# Mutating a minibinder against a putative bacterial esterase

The site on this putative bacterial esterase poses a mixed chemical problem. Its loops are rich in acidic side chains, interspersed with arginines and exposed backbone groups, while a neighbouring helix presents phenylalanine rings. A binder must cover the nonpolar surface while satisfying the polar groups it takes out of water.

Target sequence: MTKRIIFIPGNSGGSPRDNWFPSVKKELEGFGLNVIAEEFPDNDLARASFWIPFLLNELQADENTLLVGHSSGAIAAMRFAEKYPLLGSVLVGAYYTDLNMEKEKLSGYFDSPWNWNNIRNNQQWITLFASQDDPWISIDEPRFIHKQLNCEYHEYTNQGHFGGDYEKLTFPELSLAIRRNLGMAL

Starting binder, 67 residues: MSSDEDYENAIHVARGPSFDDDDEWAEKLEKKKARIAKMAARNGLDSITVIVKDGDDVYEYELEIEN

Co-folded model of the target and the binder:
């Protein structure tokens, strides 16, 4: 089965053209990997009722699929993995609460408890990137996620939200993590 | 929140900063609307409202769905 990589952007106008997605796509394709960088519906609100079915039915994410999610996209990846099998996921700027923010409260991702065991058990590997200086997400959020998932974890002091708060055009560490976990030559 | 309520309240699309070319944005927006219509059809809807934010401008489109 051919492995596929799906990029999941953030809310508030998110696109797989944002920030480091194009650079990472170019790097991964240079290694022969198949990257799906499609526009998502409802990308202002990023609501679960649109994004989860989009991943499942339109993009056909499955056990041969790696999800790479930024912000709201990381949350969508976790909720998808809670119910459906994946190859793995890369979570960038993830959180597990509504952050007491109206848009997050309306998103549908925080209306039920998290089944961390399902998220962990439905995929072969998870990589989590977090930064202490993220202006919107307390570091306690990804640290808690890391404890629940017992996953590969990279914590920075100076990467902010990994884009959106500034323009982050490259992310070679992310491409490297994917290649390492896929067993590819480094 | 219920998926039925979300579909009744409209789908919200926003133009992000990576789309600075108006012709390219218009093309991508048409593809988004086509995919939204497909998803709405799967949910048995006869129509669906798409709200599009482009900076301070807000546009509303009613997509008719053939089921």
């Amino acid at each position: 089965m051919t492995k596929r990589i799906i990029f999941i952007p953030g809310n508030s106008g998110g696109s797989p053209r944002d920030n480091w997605f194009p650079s990472v796509k170019k790097e991964l394709e240079g290694f022969g990997l198949n990257v799906i960088a499609e526009e998502f519906p409802d990308n202002d609100l990023a609501r679960a009722s649109f994004w989860i079915p989009f991943l499942l039915n339109e993009l056909q994410a499955d056990e041969n699929t790696l999800l790479v999610g930024h912000s709201s996209g990381a949350i969508a990846a976790m909720r998808f993995a809670e119910k459906y099998p994946l190859l793995g996921s890369v979570l960038v700027g993830a959180y597990y609460t509504d952050l007491n923010m109206e848009k997050e409260k309306l998103s549908g991702y925080f209306d039920s408890p998290w089944n961390w065991n399902n998220i962990r058990n439905n995929q072969q590997w998870i990589t989590l990137f977090a930064s202490q200086d993220d202006p919107w997400i307390s570091i306690d959020e990804p640290r808690f996620i890391h404890k629940q998932l017992n996953c590969e974890y990279h914590e920075y002091t100076n990467q902010g939200h990994f884009g959106g708060d500034y323009e982050k055009l490259t992310f070679p560490e992310l491409s490297l993590a994917i290649r390492r976990n896929l067993g590819m030559a480094l | 929140m219920s998926s039925d309520e979300d579909y009744e309240n409209a789908i919200h699309v926003a133009r992000g900063p990576s789309f600075d070319d108006d012709d390219e944005w218009a093309e991508k927006l048409e593809k988004k609307k086509a995919r939204i219509a497909k998803m709405a059809a799967r949910n048995g809807l006869d129509s669906i409202t798409v709200i599009v934010k482009d900076g301070d401008d807000v546009y509303e489109y009613e997509l008719e769905i053939e089921n």

Each step mutates the best design so far and is compared with it. All structures and changes in binding are computational predictions, and none has been checked by measurement.

## 1. S3D, H12Q and S18D

In the binder, Ser3 grazes target Ser49, and Ser18 hydrogen-bonds to target Arg17 and Asp18. His12, on strand 1, makes backbone hydrogen bonds with target Asp42, Asn43 and Asp44 and rests against Leu45.

Of the two, the starting design is predicted to be the far better binder, and it is retained. The variant cannot be placed reliably. Repulsion between the new aspartate at 18 and target Asp18 may contribute, but the mutations cannot be separated.

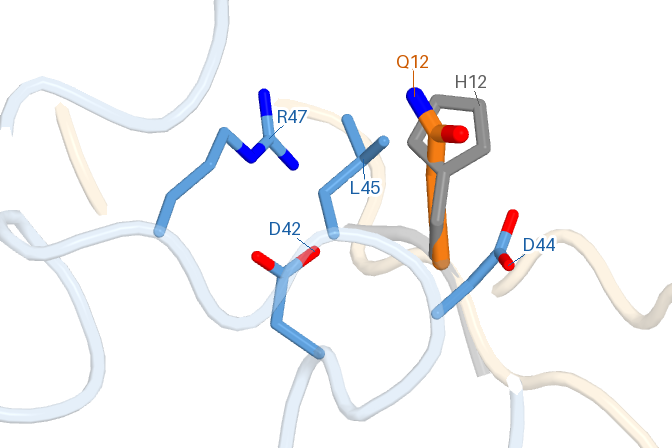
H12Q near target Asp42, Asp44, Leu45 and Arg47, with the old side chain in gray, the new in orange and target residues in blue. In every panel, a dashed line is a polar contact in that particular model; only those that persist from model to model count as bonds in the text.

## 2. S18T and M39L

Binder Ser18 sits in a loop beside target Arg17 and Asp18. Met39, on helix 2, reaches target Pro41, Phe50, Phe54 and Glu58.

After these mutations, the binder shows a large predicted loss in affinity, and both are dropped. Thr18 touches only target Asp18, Leu39 only Pro41, and binder Asp6 loses its salt bridge to target Arg47. Leucine may fit this broad patch less well than flexible methionine.

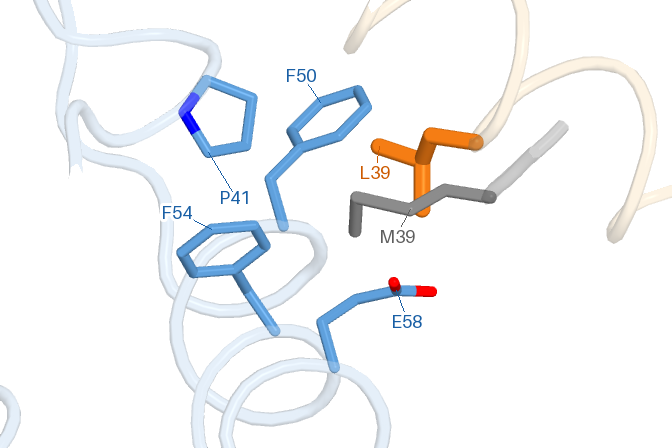
M39L with target Pro41, Phe50, Phe54 and Glu58.

## 3. I11L, V13A and F19Y

On binder strand 1, Ile11 contacts target Asp42 and Phe50, while Val13 skims target residues 42–44. Binder Phe19, in the following loop, lies against target Arg17 and Glu39.

Our calculations indicate that the set strongly disfavors complex formation, so it is discarded. No dependable binding geometry emerges. Replacing two beta-branched residues, which suit strands, may loosen this edge of the binder.

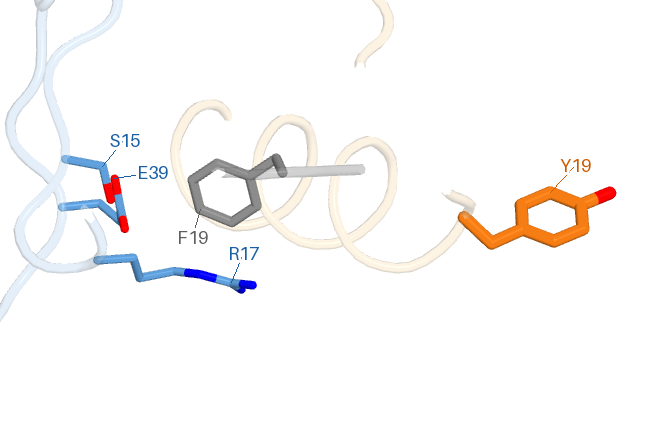
F19Y overlaid on the earlier pose, with target Ser15, Arg17 and Glu39.

## 4. S18A and K28Q

Binder Ser18 hydrogen-bonds to target Arg17 and Asp18, and Lys28, on helix 2, only brushes target Glu39.

In the model, the variant outperforms the starting design and becomes the best design so far. Ala18 keeps contact with target Arg17 without the hydrogen bonds, and Gln28 settles against target Glu39. Exposed hydrogen bonds compete with water and may have been worth little, though either mutation could account for the gain.

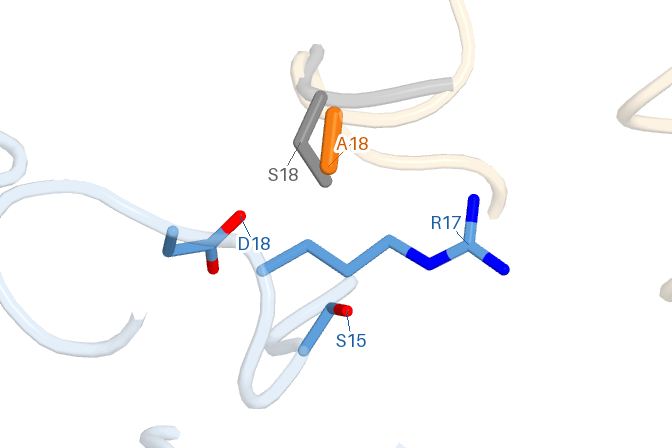
S18A beside target Ser15, Arg17 and Asp18.

## 5. A14G, F19I and R35M

Binder Ala14 makes a backbone hydrogen bond to target Asn43 and touches Asp44, while Phe19 covers target Arg17 and Glu39. Arg35, on helix 2, pairs with target Glu38, bonds to the Glu39 backbone and contacts Phe54.

Introduced together, the mutations severely compromise predicted affinity and are not kept. Gly14 retains only the backbone bond, Ile19 scarcely reaches target Arg17, and Met35 holds only target Phe54. New contacts elsewhere apparently cannot offset these losses.

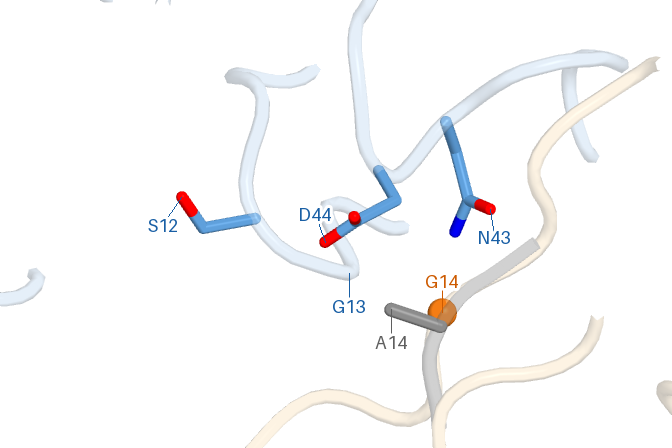
A14G with target Ser12, Gly13, Asn43 and Asp44.

## 6. I11K, V13L and Q28E

Binder Ile11 lies against target Asp42 and Phe50, Val13 is marginally in reach of target Asn43 and Asp44, and Gln28 contacts target Glu39.

The best design so far is expected to bind far better than this variant and stays in place. The variant's position on the target is uncertain. Plausible costs include a charge beside target Phe50, a glutamate facing target Glu39, and again the loss of beta-branching in the strand.

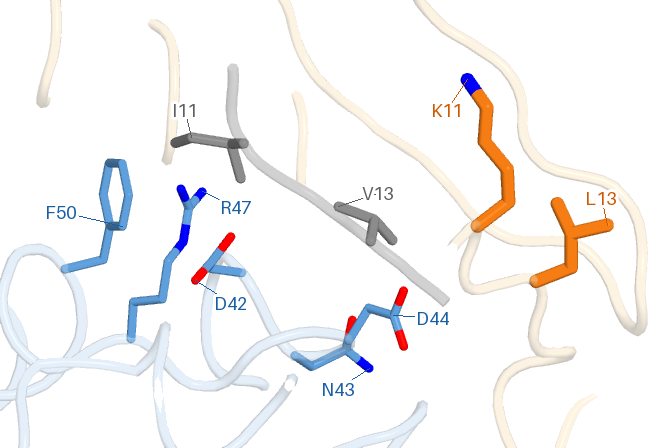
I11K and V13L overlaid on the earlier pose, with target Asp42, Asn43, Asp44, Arg47 and Phe50.

## 7. A14E and M39I

Binder Ala14 adjoins target Asn43 and Asp44, and Met39 now contacts target Pro41 and Phe54.

With both mutations, predicted affinity is roughly at parity, and neither is adopted. Glu14 keeps the backbone bond and reaches target Ser12 and Gly13, but approaches the like charge of Asp44. Ile39 holds target Phe54 and trades Pro41 for Glu58. Gains and costs may cancel.

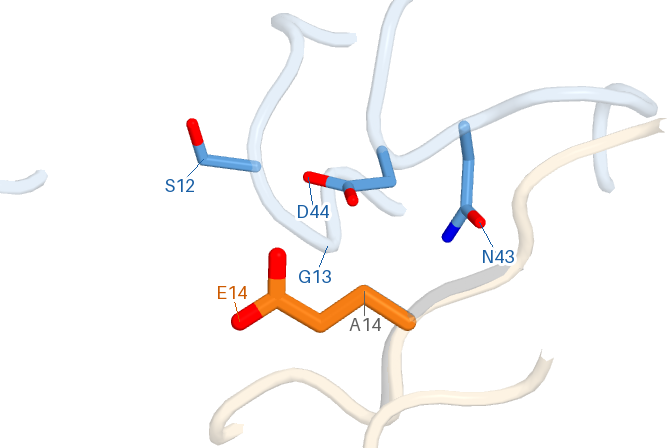
A14E with target Ser12, Gly13, Asn43 and Asp44.

## 8. A14S, R35F and M39Q

Binder Ala14 touches target Asp44, Arg35 links target Glu38, Glu39 and Phe54, and Met39 covers target Pro41 and Phe54.

The calculations show complex formation to be strongly disfavored, and the set is rejected. Ser14 adds hydrogen bonds to target Gly13 and Asp44, while Phe35 contacts target Pro41 and Phe54 without arginine's polar links. Gln39 shifts to target Phe50 and the Ser49 backbone. Its amide may be poorly suited to this largely nonpolar patch.

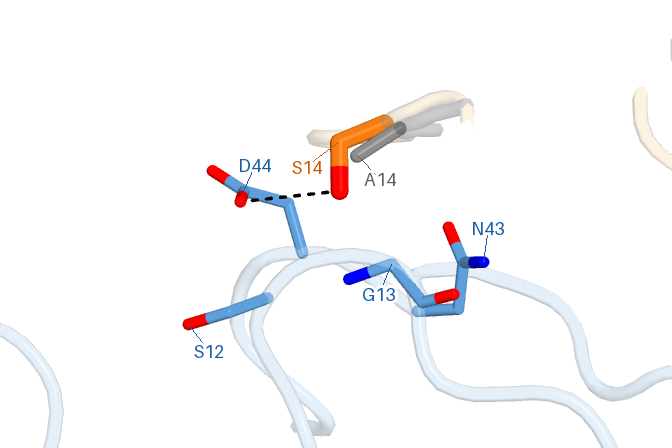
A14S with target Ser12, Gly13, Asn43 and Asp44.

## 9. A14I and K32Q

Binder Ala14 borders target Asn43 and Asp44. Lys32, on helix 2, forms a salt bridge with target Glu39 and bonds to the Phe40 backbone.

As modelled, the variant underperforms the best design so far and is set aside. Ile14 reaches target Ser12 and Gly13, and Gln32 bonds to the backbone of target Glu39 and Phe40. Despite gains elsewhere, binder His12 loses its backbone bond to target Asp44 and its Leu45 contact, suggesting a disturbed strand pairing.

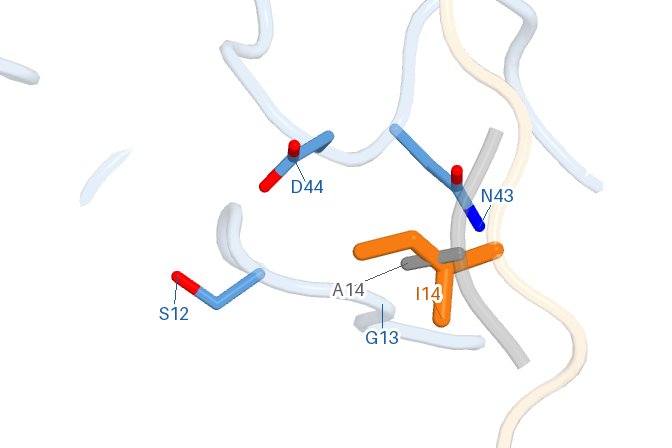
A14I with target Ser12, Gly13, Asn43 and Asp44.

## 10. K31R and K32F

On binder helix 2, Lys31 has no lasting target contact, while Lys32 engages target Glu39 and Phe40.

The pair leaves predicted affinity about unchanged and is not carried forward. Arg31 remains free, and Phe32 lies against target Glu39 and Pro41. The salt bridge appears dispensable, perhaps being replaced by nonpolar contact.

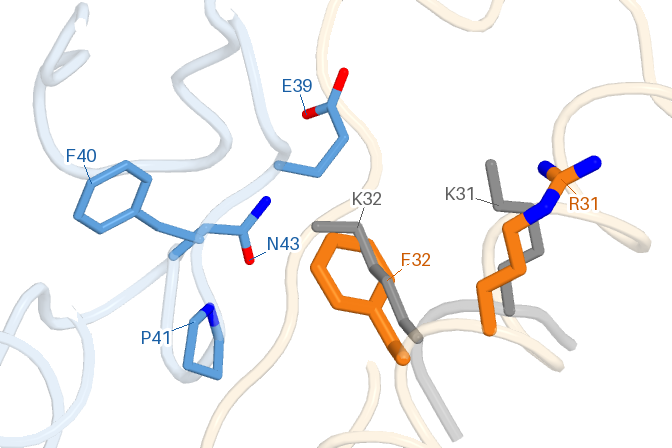
K31R and K32F with target Glu39, Phe40, Pro41 and Asn43.

## 11. A18N and F19D

Both binder loop residues contact target Arg17, and Phe19 also touches target Glu39.

Between this variant and the best design so far, the latter is predicted to bind far better and is kept. Asn18 makes only glancing contacts. Asp19 forms a salt bridge with target Arg17, but binder Glu24 loses its own. The likely net effect is one ion pair swapped for another at the cost of an aromatic surface.

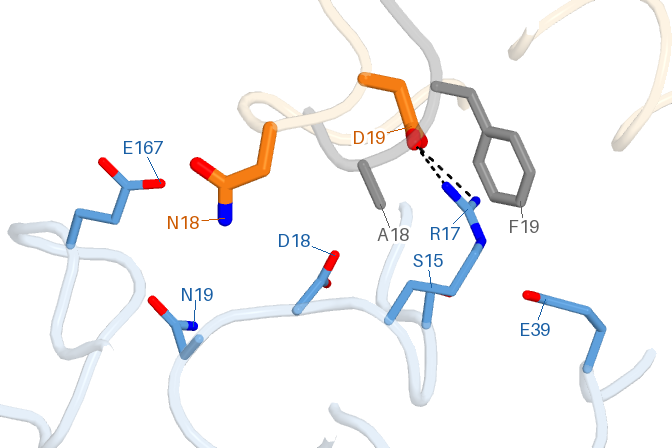
A18N and F19D with target Arg17, Asp18, Asn19, Glu39 and Glu167.

## 12. A14V, P17A and F19L

Binder Ala14 meets target Asn43 and Asp44, loop residue Pro17 grazes target Asp18, and Phe19 spans target Arg17 and Glu39.

After the mutations, computed affinity falls sharply, and they are discarded. No trustworthy complex is obtained, so contacts cannot explain the result. Losing both proline's rigidity and the flat ring may unsettle the loop.

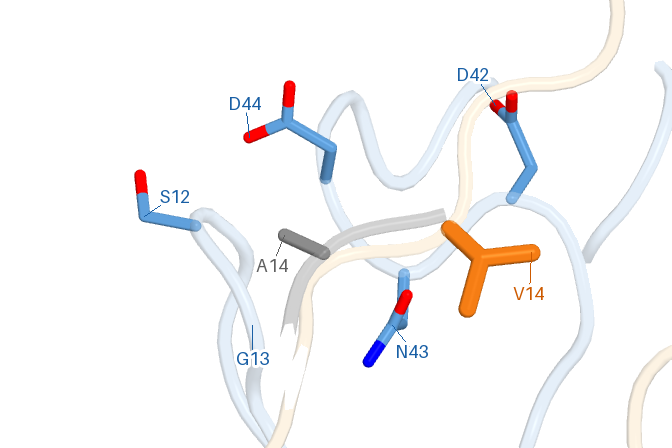
A14V overlaid on the earlier pose, with target Ser12, Gly13, Asp42, Asn43 and Asp44.

## 13. F19Y, D20P and K32F

Binder Phe19 rests on target Arg17 and Glu39, neighbouring Asp20 has no stable contact, and Lys32 binds target Glu39 and Phe40.

Our calculations find the set about neutral toward complex formation, and it is not adopted. Tyr19 keeps the ring contacts and hydrogen-bonds to both partners, Pro20 stays clear, and Phe32 touches target Glu39 and Asn43. Tyrosine thus appears tolerable, which points toward the strand mutations as the problem in step 3.

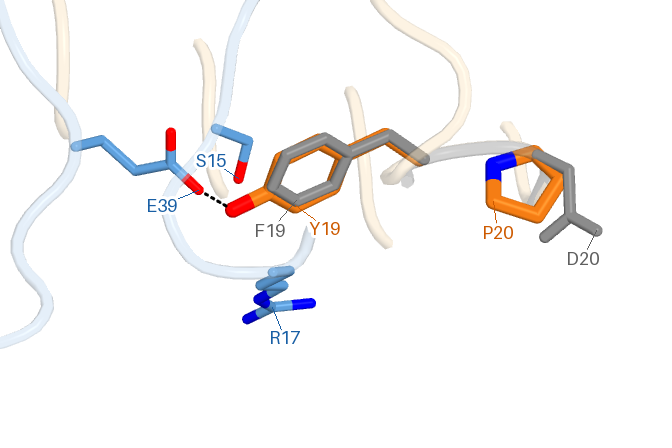
F19Y and D20P with target Ser15, Arg17 and Glu39.

## 14. E8R, A10Y and A14S

Glu8, on binder helix 1, lightly touches target Arg47 and Phe50. Ala10, in the next loop, bonds through its backbone to target Arg47, and Ala14 adjoins target Asn43 and Asp44.

The variant is predicted to underperform the best design so far and is dropped. Arg8 only grazes target Phe50, Tyr10 keeps the backbone bond, and Ser14 again adds hydrogen bonds to target Gly13 and Asp44. The contacts do not explain the decline, although arginine near target Arg47 could be unfavorable.

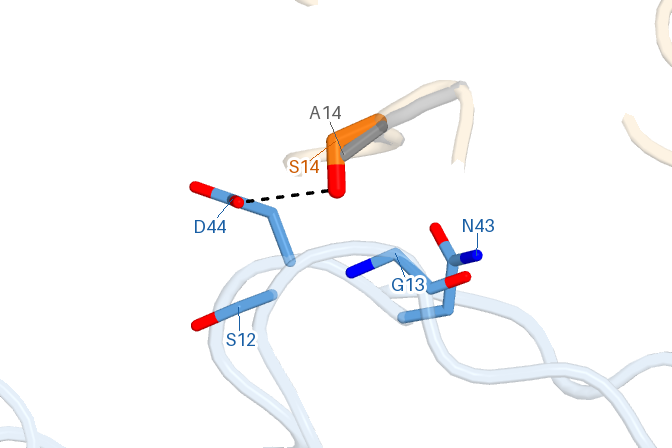
A14S beside target Ser12, Gly13, Asn43 and Asp44.

## 15. I11V, R35V and K38R

Binder Ile11 contacts target Asp42 and Phe50, and Arg35 engages target Glu38, Glu39 and Phe54. Lys38, on helix 2, has no persistent partner in the current design.

Introduced into the binder, these mutations improve predicted affinity, and the variant becomes the best design so far. Val11 preserves its contacts and beta-branching, Val35 keeps only target Phe54, and Arg38 forms a salt bridge with target Glu58. Binder Asp6 and Tyr7 gain contacts with target Arg47 and Ser49, respectively. Smaller side chains may allow closer seating, but no single mutation can be credited. Losing Arg35's salt bridge is evidently tolerable, so it may not explain steps 5 and 8.

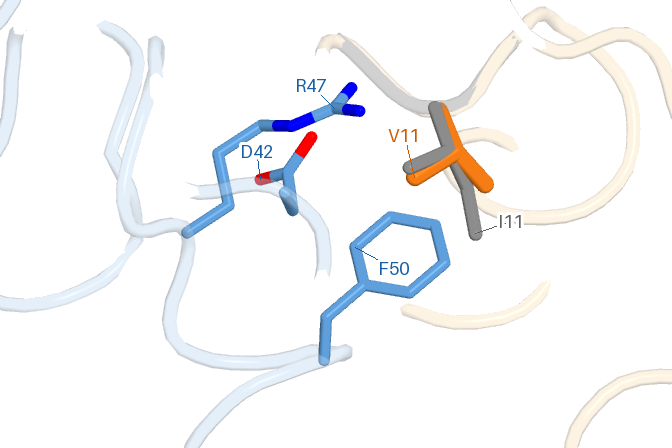
I11V with target Asp42, Arg47 and Phe50.

## 16. D4Y, V13I and S47T

Binder Asp4, on helix 1, and Ser47, on strand 2, do not engage the target. Val13 skims target residues 42–44.

Neither design is predicted to be the better binder, so the earlier one stays. Tyr4 and Thr47 remain unengaged, and Ile13 touches as lightly as valine. Its tolerance is consistent with a preference for beta-branching in this strand.

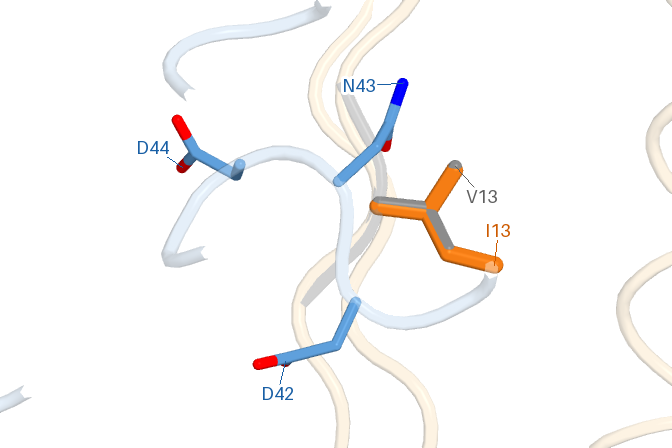
V13I beside target Asp42, Asn43 and Asp44.

## 17. D4Y, E5D and N43D

Binder Asp4 and Glu5, on helix 1, and Asn43, on helix 2, have no consistent target partners.

With these mutations, the binder is expected to show similar affinity, and none is retained. The replacements also stay off the target. Binder Asp6 loses its salt bridge to target Arg47 while Glu8 gains a backbone bond to it, suggesting some freedom in how helix 1 sits.

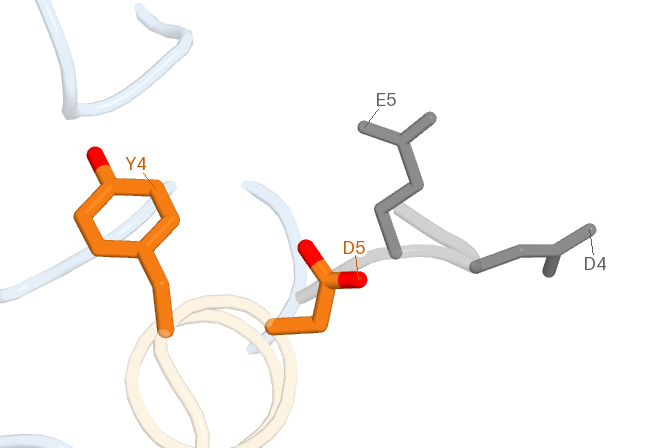
D4Y and E5D, with the earlier binder overlaid on the new pose and no target residue near enough to draw.

## 18. D4Y, K32S and E62D

Binder Asp4 and Glu62, the latter on strand 3, lie away from the interface. Lys32 now bonds only to the backbone of target Phe40.

The calculations indicate a roughly neutral effect on complex formation, and the mutations are not kept. None of the new residues holds a target contact, supporting the inference that Lys32 contributes little.

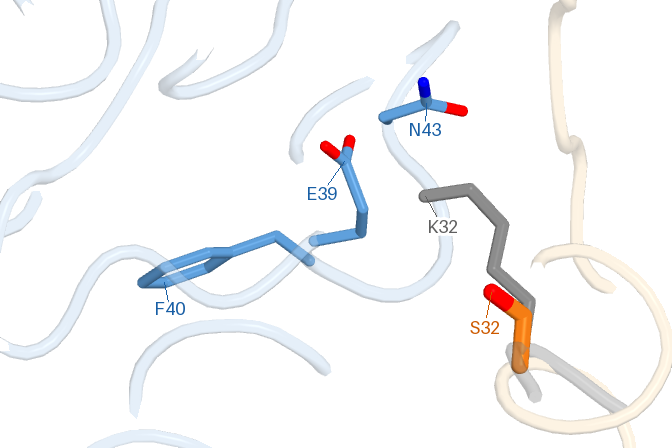
K32S near target Glu39, Phe40 and Asn43.

## The final design and what the target favors

The best design overall comes from step 15 and carries I11V, S18A, K28Q, R35V and K38R. It is predicted to bind better than the starting design, with a confidently modelled interface.

Final sequence: MSSDEDYENAVHVARGPAFDDDDEWAEQLEKKKAVIARMAARNGLDSITVIVKDGDDVYEYELEIEN

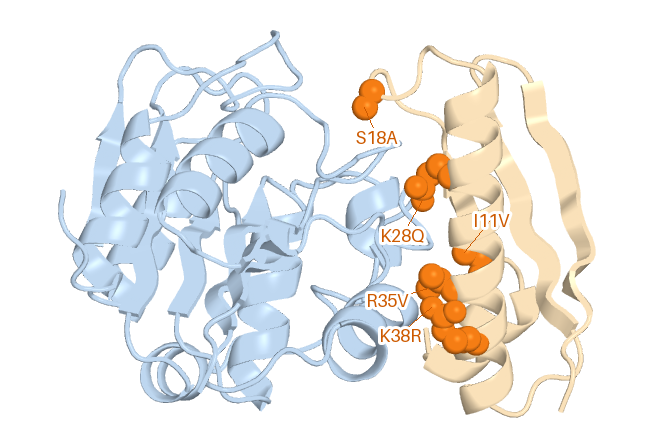
The final complex, with the target pale blue, the binder pale orange and side chains differing from the start as orange spheres.

Because the mutations were tested in groups, preferences at single positions are inferences. The predictions favor a binder strand that pairs with target residues 42–44 through the backbone of His12 and Ala14, with beta-branched residues at 11 and 13. No variant replacing Ala14 does better, even with added contacts.

The target's Pro41, Phe50 and Phe54 patch is best served by binder Tyr7, Val11, Val35, Ile36 and Met39, with isoleucine apparently tolerated at 39. Near target Arg17, the predictions favor alanine at binder position 18 and an aromatic ring at 19, with Gln28 against target Glu39. Salt bridges line the rim, from binder Asp6 to target Arg47, Glu24 to target Arg17, and Arg38 and Arg42 to target Glu58. Binder positions 4 and 32 are permissive.

The predictions argue against larger polar residues at binder position 18, nonaromatic residues at 19, leucine or glutamine at 39, and loss of beta-branching at 11 and 13. They also caution against giving up nonpolar contact merely to add a hydrogen bond or salt bridge.